Mutating a nanobody against FlgN

The site on FlgN, a flagella synthesis protein from Lactobacillaceae, posed a problem of mixed chemistry. Its helices carried hydrophobic side chains among charged and amide groups, and an adjoining loop offered backbone to hydrogen-bond with. A binder had to cover the greasy parts without burying polar groups unpartnered. All structures and binding effects here were predicted by computation, not measured in a laboratory.

Target sequence: MNEKTFQVKLRQFIRLLKQEQKFLIADDGAALTELVPKKADFVPLFDQYAGDIGQTTRELIQEIQELQETNLLLTQQALAYQQKIMETIQKSLAKQEVPYGKAAKQVQSAEHAEIPAAIVDQSF

Starting nanobody: EVQLVESGGGLVQPGGSLRLSCTTSTSIFRIIYAGWYRQAPGKQRELVASISRDGSTKYADSMKGRFTISRDNARNTVFLEMNNLTTEDTAVYYCNALILDARGLLYLYWGQGTQVTVSS

Backbone model:
Amino acid sequence: MNEKTFQVKLRQFIRLLKQEQKFLIADDGAALTELVPKKADFVPLFDQYAGDIGQTTRELIQEIQELQETNLLLTQQALAYQQKIMETIQKSLAKQEVPYGKAAKQVQSAEHAEIPAAIVDQSF
Amino acid sequence: EVQLVESGGGLVQPGGSLRLSCTTSTSIFRIIYAGWYRQAPGKQRELVASISRDGSTKYADSMKGRFTISRDNARNTVFLEMNNLTTEDTAVYYCNALILDARGLLYLYWGQGTQVTVSS
């Protein structure tokens, strides 16, 4: 793969990361799950690249790094929020305090968590 | 966090040799591309040599076969062997690496640089 073709792949990956960010902000776990295999398809392409890293390529990778950092932070926040909800529900159930609405709503949210499969797969 | 650490710089006489090393922090990263760059005072940073994942090398024309880039993937280390040094080789030398981590994330890192001074 030459550098021009590599740049095309990097631009495609940037679009994928922008979609990921949108879905993370929207808590769209189903859409994030569909992105997992699409992201995984890029790993062997990056691993095979053996050419030069020119200025345009460096700029594209810098944009990727920024998107990756933002998406990792959003992912970490989503996981921490889910864990806090599960702990709150567990404490309520352990005390046999399951007020209708509040505790049941938290159990429902935790069971249908918006945590994307990419978060629990290999994002961390 | 991943960091690139350069070493092997210093003061050397003209005609002398130095070996620079650049190491990543852990073996969980794969180096896709690594390069040595240099910047002399008042000049732009320039490529000295690069090495790809498959071991293919590229050299700036001005190095005239005096410099050799190599890598040891088992130690996550990239080397620059510099021979027959002249005062024109005096510069800060920077390691640059494109890294793919175990999570499939891409990073392009610069080291902090190591000073090479060639003086009689």
């Amino acid at each position: 793969m030459n550098e021009k073709t590599f740049q095309v792949k990097l631009r495609q990956f940037i679009r994928l990361l922008k979609q990921e960010q949108k879905f993370l902000i929207a808590d769209d776990g189903a859409a994030l799950t569909e992105l997992v295999p699409k992201k995984a398809d890029f790993v062997p392409l990056f691993d095979q690249y053996a050419g030069d890293i020119g200025q345009t390529t460096r700029e594209l990778i810098q944009e990727i790094q920024e998107l990756q950092e933002t998406n990792l932070l959003l992912t970490q926040q989503a996981l921490a929020y889910q864990q806090k909800i599960m702990e709150t529900i567990q404490k309520s159930l352990a005390k046999q305090e399951v007020p209708y609405g509040k505790a049941a709503k938290q159990v429902q949210s935790a069971e249908h968590a918006e945590i994307p499969a990419a978060i629990v797969d290999q994002s961390f | 966090e991943v960091q690139l650490v350069e070493s092997g710089g210093g003061l050397v006489q003209p005609g002398g040799s130095l070996r620079l090393s650049c190491t990543t922090s852990t073996s969980i990263f794969r180096i896709i591309y690594a390069g040595w760059y240099r910047q002399a005072p008042g000049k732009q940073r320039e490529l000295v040599a690069s090495i790809s994942r498959d071991g293919s090398t590229k050299y700036a024309d001005s190095m005239k076969g005096r410099f050799t880039i190599s890598r040891d993937n088992a130690r996550n280390t990239v080397f620059l062997e510099m021979n027959n040094l002249t005062t024109e080789d005096t510069a800060v030398y920077y390691c640059n690496a494109l890294i793919l981590d175990a999570r499939g994330l891409l990073y392009l890192y610069w080291g902090q640089g190591t000073q090479v001074t060639v003086s009689s």

Numbering ran sequentially along each chain, without an antibody scheme. Each trial mutated the incumbent, the best binder so far, and was compared with it.

Trial 1, L98I, ranked worse. The binder's Leu98, in CDR3, had packed against target Ile61. Isoleucine kept that contact and reached target Ile53, but binder Arg30 stopped packing against target Asp47. With hydrophobicity essentially unchanged, side-chain shape probably mattered.

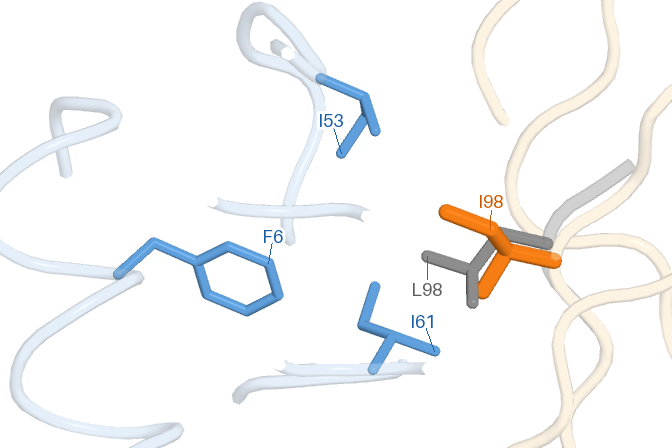
L98I near target Phe6, Ile53 and Ile61, with the old side chain gray, the new one orange and target residues blue. Dashes in these pictures mark polar contacts in a single prediction; only those that persist from model to model count as bonds in the text.

In trial 2, Y33F, computed binding went down sharply. The binder's Tyr33, in CDR1, had rested on target Ile53, and the variant could not be placed reliably. Only a hydroxyl had been removed, suggesting a polar role that the packing contact did not reveal.

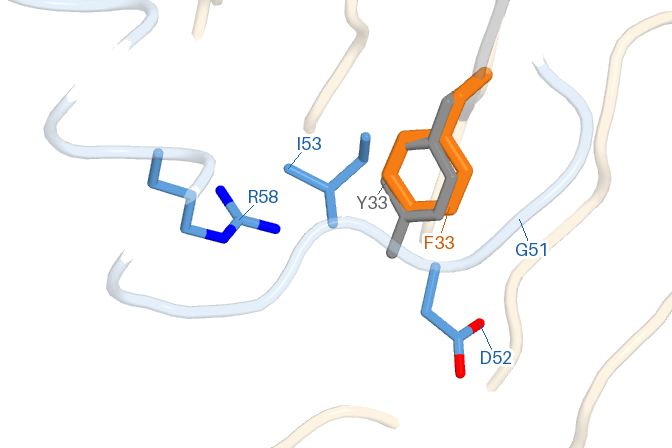
Y33F laid onto the earlier pose, near target Gly51, Asp52, Ile53 and Arg58.

Trial 3, L105I, lowered predicted affinity. Both side chains at this CDR3 position packed against target Gln68. Binder Tyr33 gained a hydrogen bond to target Asp52, but binder Tyr107 came away from target Gln65, perhaps the costlier change.

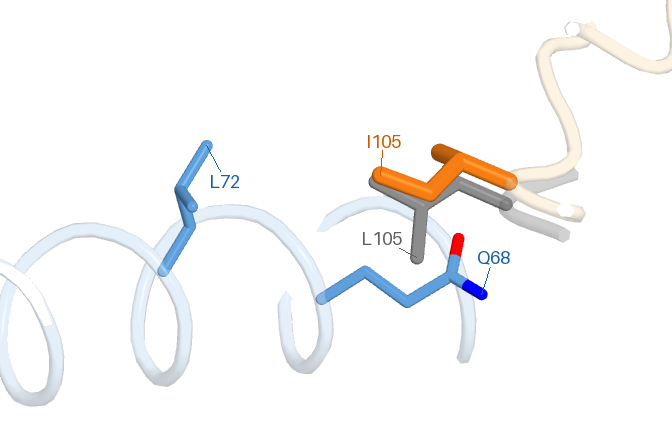
L105I beside target Gln68 and Leu72.

Trial 4, S52R, was predicted to bind more tightly and became the incumbent. The binder's Ser52, in CDR2, had packed on target Ala50 and hydrogen-bonded to its backbone. Arginine gave up that bond but lay across target Ala50 and Gly51 and formed a salt bridge with target Asp52. The charge pairing plausibly outweighed the loss.

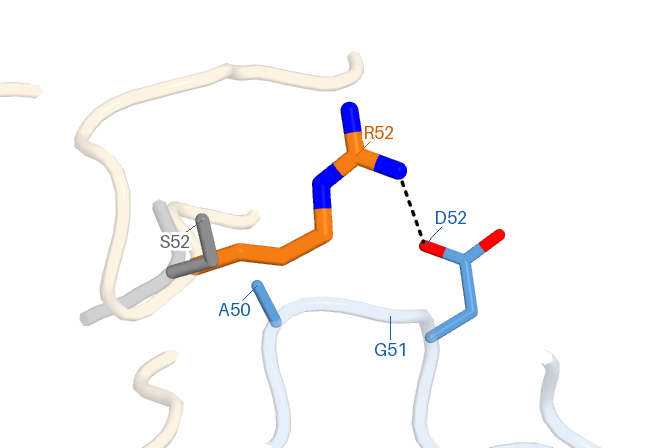
S52R with target Ala50, Gly51 and Asp52.

With Y33L in trial 5, the modelled interface deteriorated. Leucine packed on target Tyr49 and Ala50 instead of Ile53. Despite new packing elsewhere, binder Arg30 and Arg52 lost their salt bridges, and binder Arg53 lost its hydrogen bond to the backbone of target Asp47. Tyrosine seemed to help hold these polar groups in position.

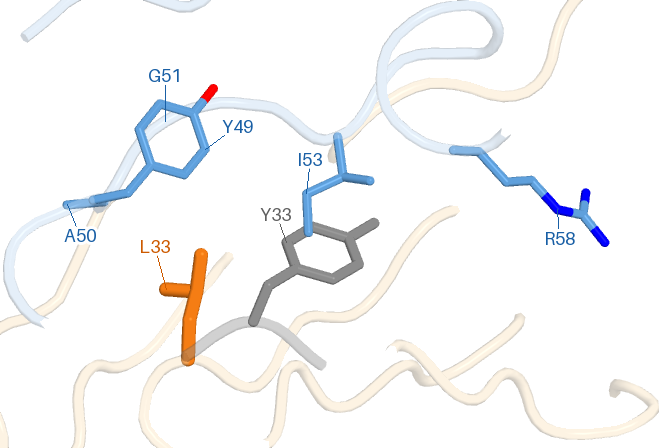
Y33L among target Tyr49, Ala50, Gly51, Ile53 and Arg58.

Trial 6, R52A, sent computed binding down. Alanine still touched target Ala50 but was too short to reach Gly51 and had no charge to pair with target Asp52. This supported the idea that arginine's reach and charge helped in this pose.

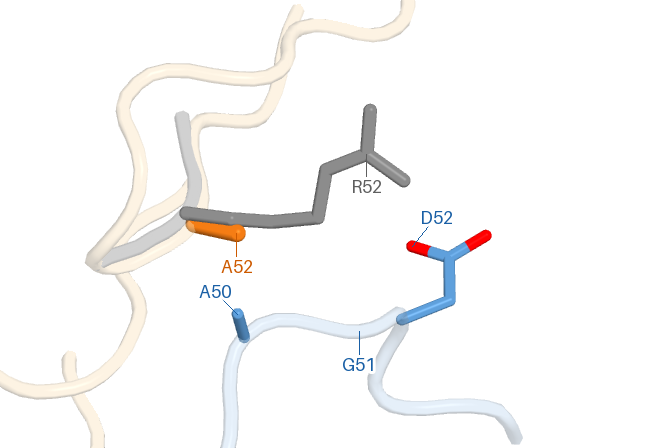
R52A with target Ala50, Gly51 and Asp52.

Trial 7, A34M+R52A+L105T, ranked better, and all three mutations were carried forward. The pose shifted. Binder Ala52 now packed against target Gln48, Tyr49 and Ala50, and binder Thr105 against target Gln65 as well as Gln68. Position 34 in CDR1 made no steady contact before or after. Binder Arg30, Ile32 and Tyr33 gained packing on target Val43, Phe46 and Tyr49, respectively. Binder Tyr37 lost its hydrogen bond to target Arg58, and binder Arg53 lost its salt bridge and a hydrogen bond to target Asp47. R52A alone had ranked worse, so its effect apparently depended on its companions, though no single mutation could be credited.

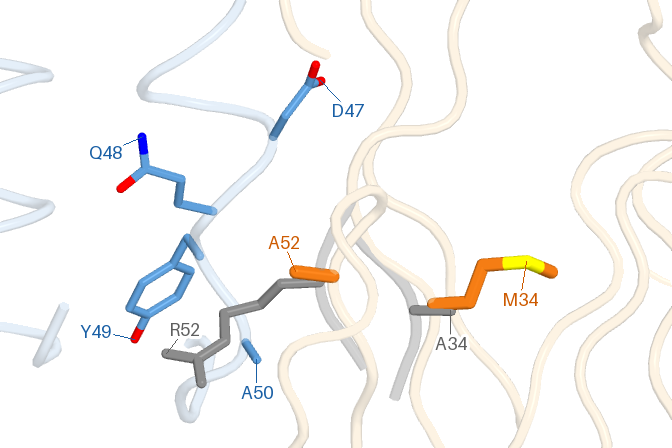
R52A and A34M near target Asp47, Gln48, Tyr49 and Ala50, with the old binder laid onto the new pose.

Trial 8, I32H, was predicted to bind far more weakly. The binder's Ile32, in CDR1, had packed against target Phe46, and with histidine no dependable binding mode emerged. A flat, polar ring probably suited this hydrophobic contact poorly.

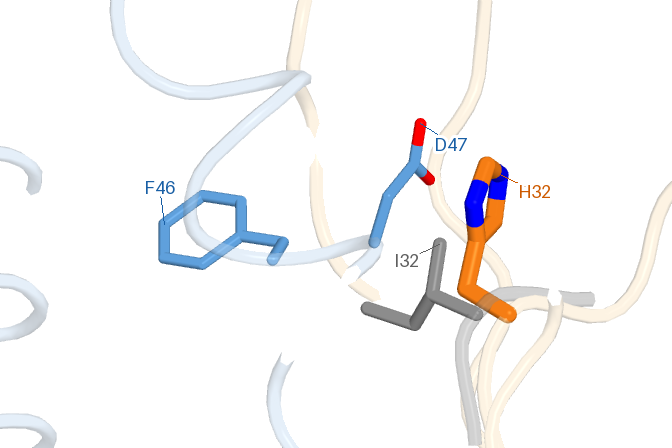
I32H beside target Phe46 and Asp47.

Predicted affinity was much lower in trial 9, L98F. The binder's leucine had met target Ile61, whereas the phenylalanine variant had no credible pose. Taken with L98I, this suggested a space sensitive to both bulk and branching.

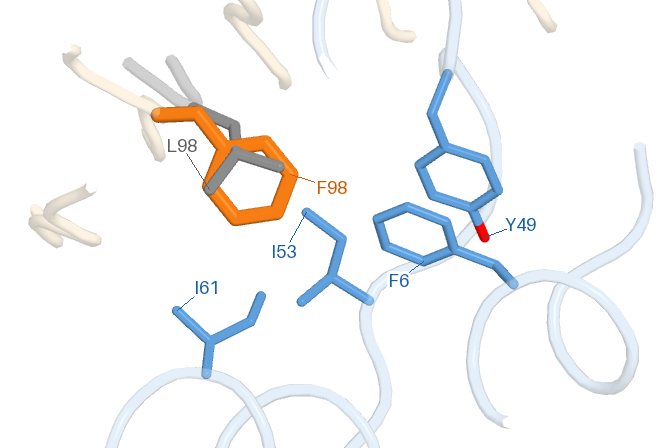
L98F among target Phe6, Tyr49, Ile53 and Ile61.

Trial 10, R30T+T57L+A102V, ranked far worse, leaving the placement uncertain. Binder Arg30 had packed on target Val43 and formed a salt bridge with target Asp47. Binder Thr57 had only grazed target Ala50, and binder Ala102 target Asp121 and Phe124. Removing the charge was the likeliest cause, but it was not isolated.

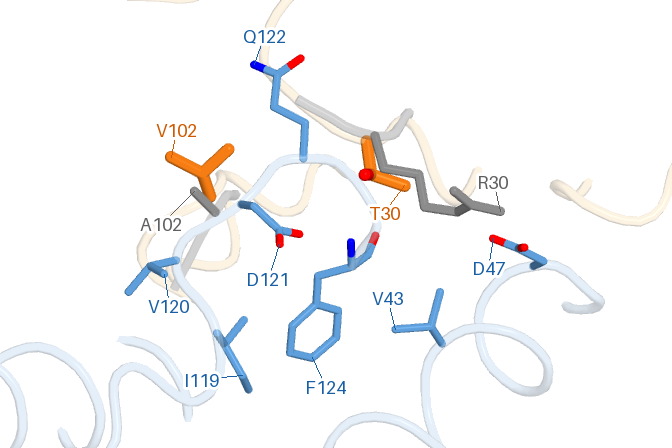
A102V and R30T laid onto the earlier pose, with target Val43, Asp47, Ile119, Val120, Asp121, Gln122 and Phe124.

In trial 11, Y33F+L98E+Y107E, computed binding fell steeply and no reliable complex emerged. Binder Tyr33 had by then packed on target Tyr49, Ala50 and Ile53 and hydrogen-bonded to the backbone of target Gly51. The mutations removed its hydroxyl and introduced acids where binder Leu98 had met target Ile61 and binder Tyr107 had met target Gln65. Any of these could have contributed.

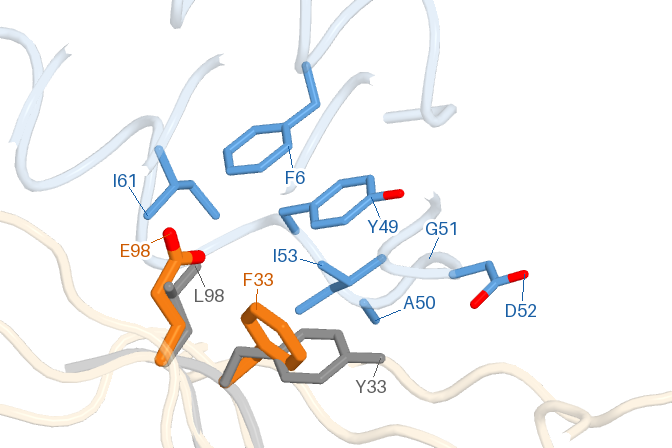
Y33F and L98E laid onto the earlier pose, with target Phe6, Tyr49, Ala50, Gly51, Asp52, Ile53 and Ile61.

The modelled interface deteriorated badly in trial 12, L106W. The binder's Leu106, in CDR3, had packed on target Phe46 while its backbone hydrogen-bonded to target Gln65. The variant found no convincing pose, perhaps because the indole was too large.

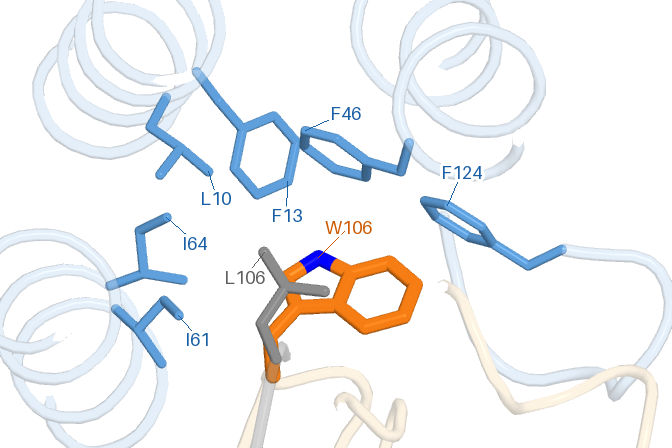
L106W laid onto the earlier pose, among target Leu10, Phe13, Phe46, Ile61, Ile64 and Phe124.

Trial 13, R53Y, gave much lower predicted affinity. Tyrosine at this CDR2 position preserved both the packing on target Asp47 and the backbone-to-backbone hydrogen bond with it. Binder Arg30 left target Val43 and binder Lys58 left target Gly51, small changes for so large a drop. Arginine's charge may have helped near the aspartate even without a salt bridge.

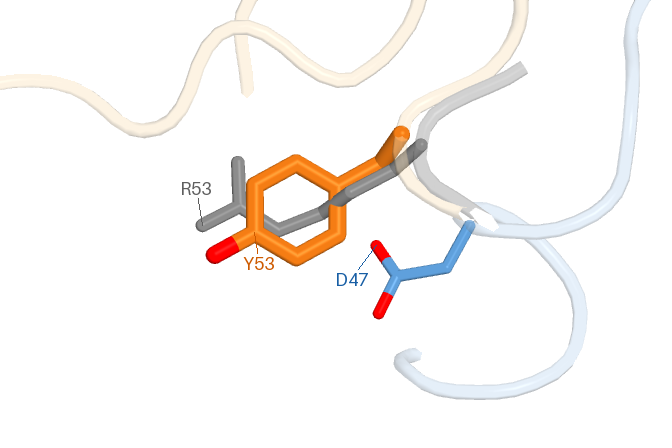
R53Y beside target Asp47.

Trial 14, D101I, ranked far worse. The binder's Asp101 had made no steady contact with the target, yet the variant could not be positioned with confidence. The contacts did not explain this; the aspartate may have supported the shape of CDR3.

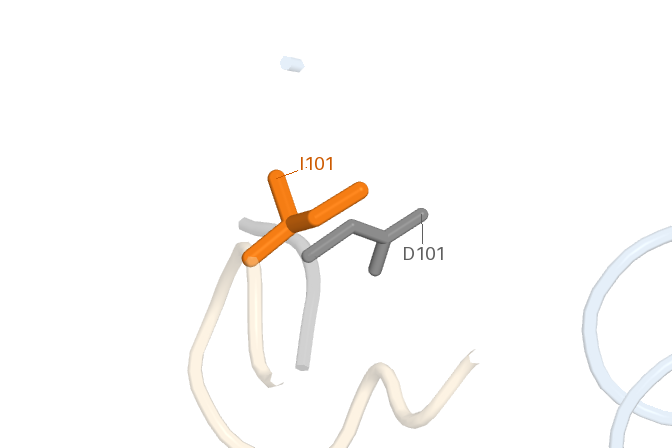
D101I, with no target residue close enough to be drawn.

Computed binding went up in trial 15, G104L, which became the incumbent. The binder's Gly104, in CDR3, had only brushed target Phe13, Gln68 and Phe124. Leucine packed against target Lys39 and Val43, and binder Arg103 gained a hydrogen bond to the backbone of target Gln68. The new side chain probably covered unused nonpolar surface, including the lysine's hydrocarbon stem.

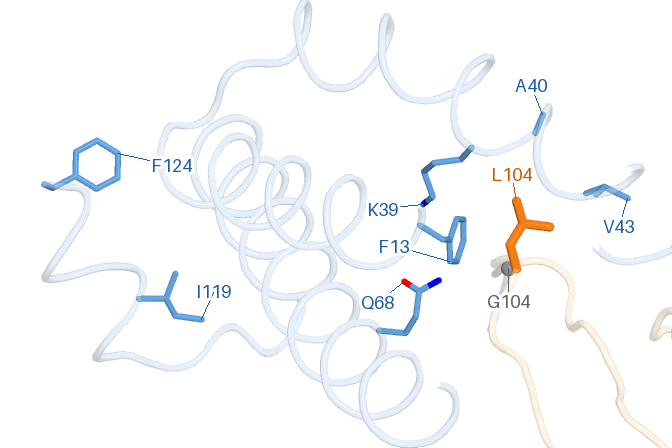
G104L among target Phe13, Lys39, Ala40, Val43, Gln68, Ile119 and Phe124.

Trial 16, D54N+T57G+L106K, was predicted to bind much more weakly, with no trustworthy pose. Binder Asp54 had packed on target Asp47 and Gln48 and shared a backbone hydrogen bond with the former, while binder Thr57 had scarcely reached target Ala50. Binder Leu106 had packed on target Phe46 and Ile61. Putting a charge against that hydrophobic pair was a plausible cause, though not separable from the other mutations.

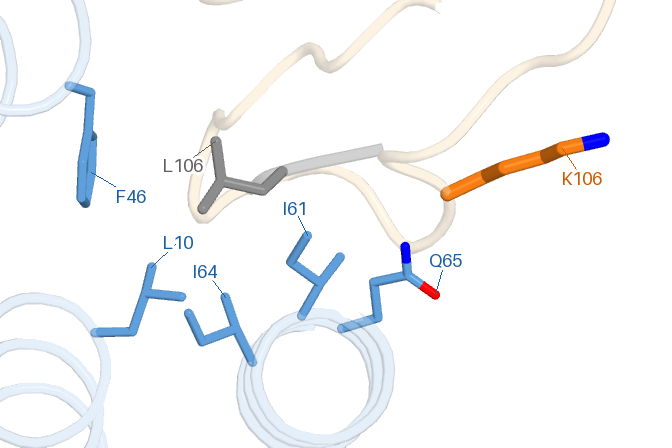
L106K laid onto the earlier pose, among target Leu10, Phe46, Ile61, Ile64 and Gln65.

The best design overall came from trial 15. It differed from the start by A34M+S52A+G104L+L105T, ranked far better and had a confidently predicted interface.

Final nanobody: EVQLVESGGGLVQPGGSLRLSCTTSTSIFRIIYMGWYRQAPGKQRELVASIARDGSTKYADSMKGRFTISRDNARNTVFLEMNNLTTEDTAVYYCNALILDARLTLYLYWGQGTQVTVSS

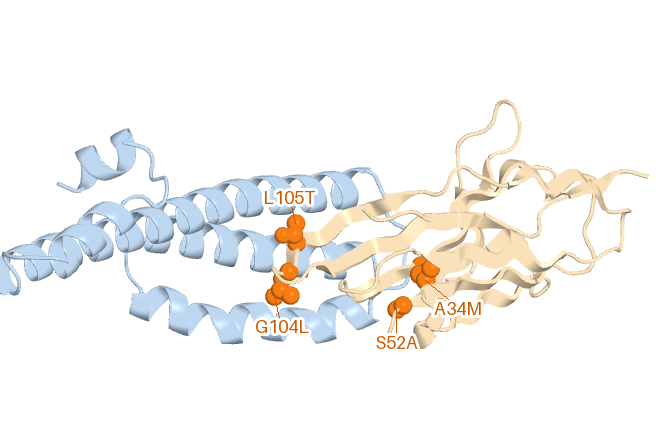
The final complex, with the target pale blue, the binder pale orange and side chains that differ from the start as orange spheres.

The predictions favored well-fitted aliphatic side chains on the target's hydrophobic surface: binder Ile32 on target Phe46, Leu98 on target Ile53 and Ile61, Leu104 on target Lys39 and Val43, and Leu106 on target Phe46 and Ile61. Around these, they favored keeping binder Tyr33 against the target loop, arginines at binder positions 30 and 53 near target Asp47, and CDR3 hydrogen bonds to target Gln65 and Gln68. Binder position 52 depended on context, with arginine preferred in the early pose and alanine, alongside Met34 and Thr105, in the later one.

The predictions argued against rings at binder positions 32, 98 and 106, isoleucine at 98 or 105, and phenylalanine or leucine at 33. Charges facing the hydrophobic surface looked unfavorable, although they were tried only in combinations. They also favored keeping binder Asp101, even without a steady target contact.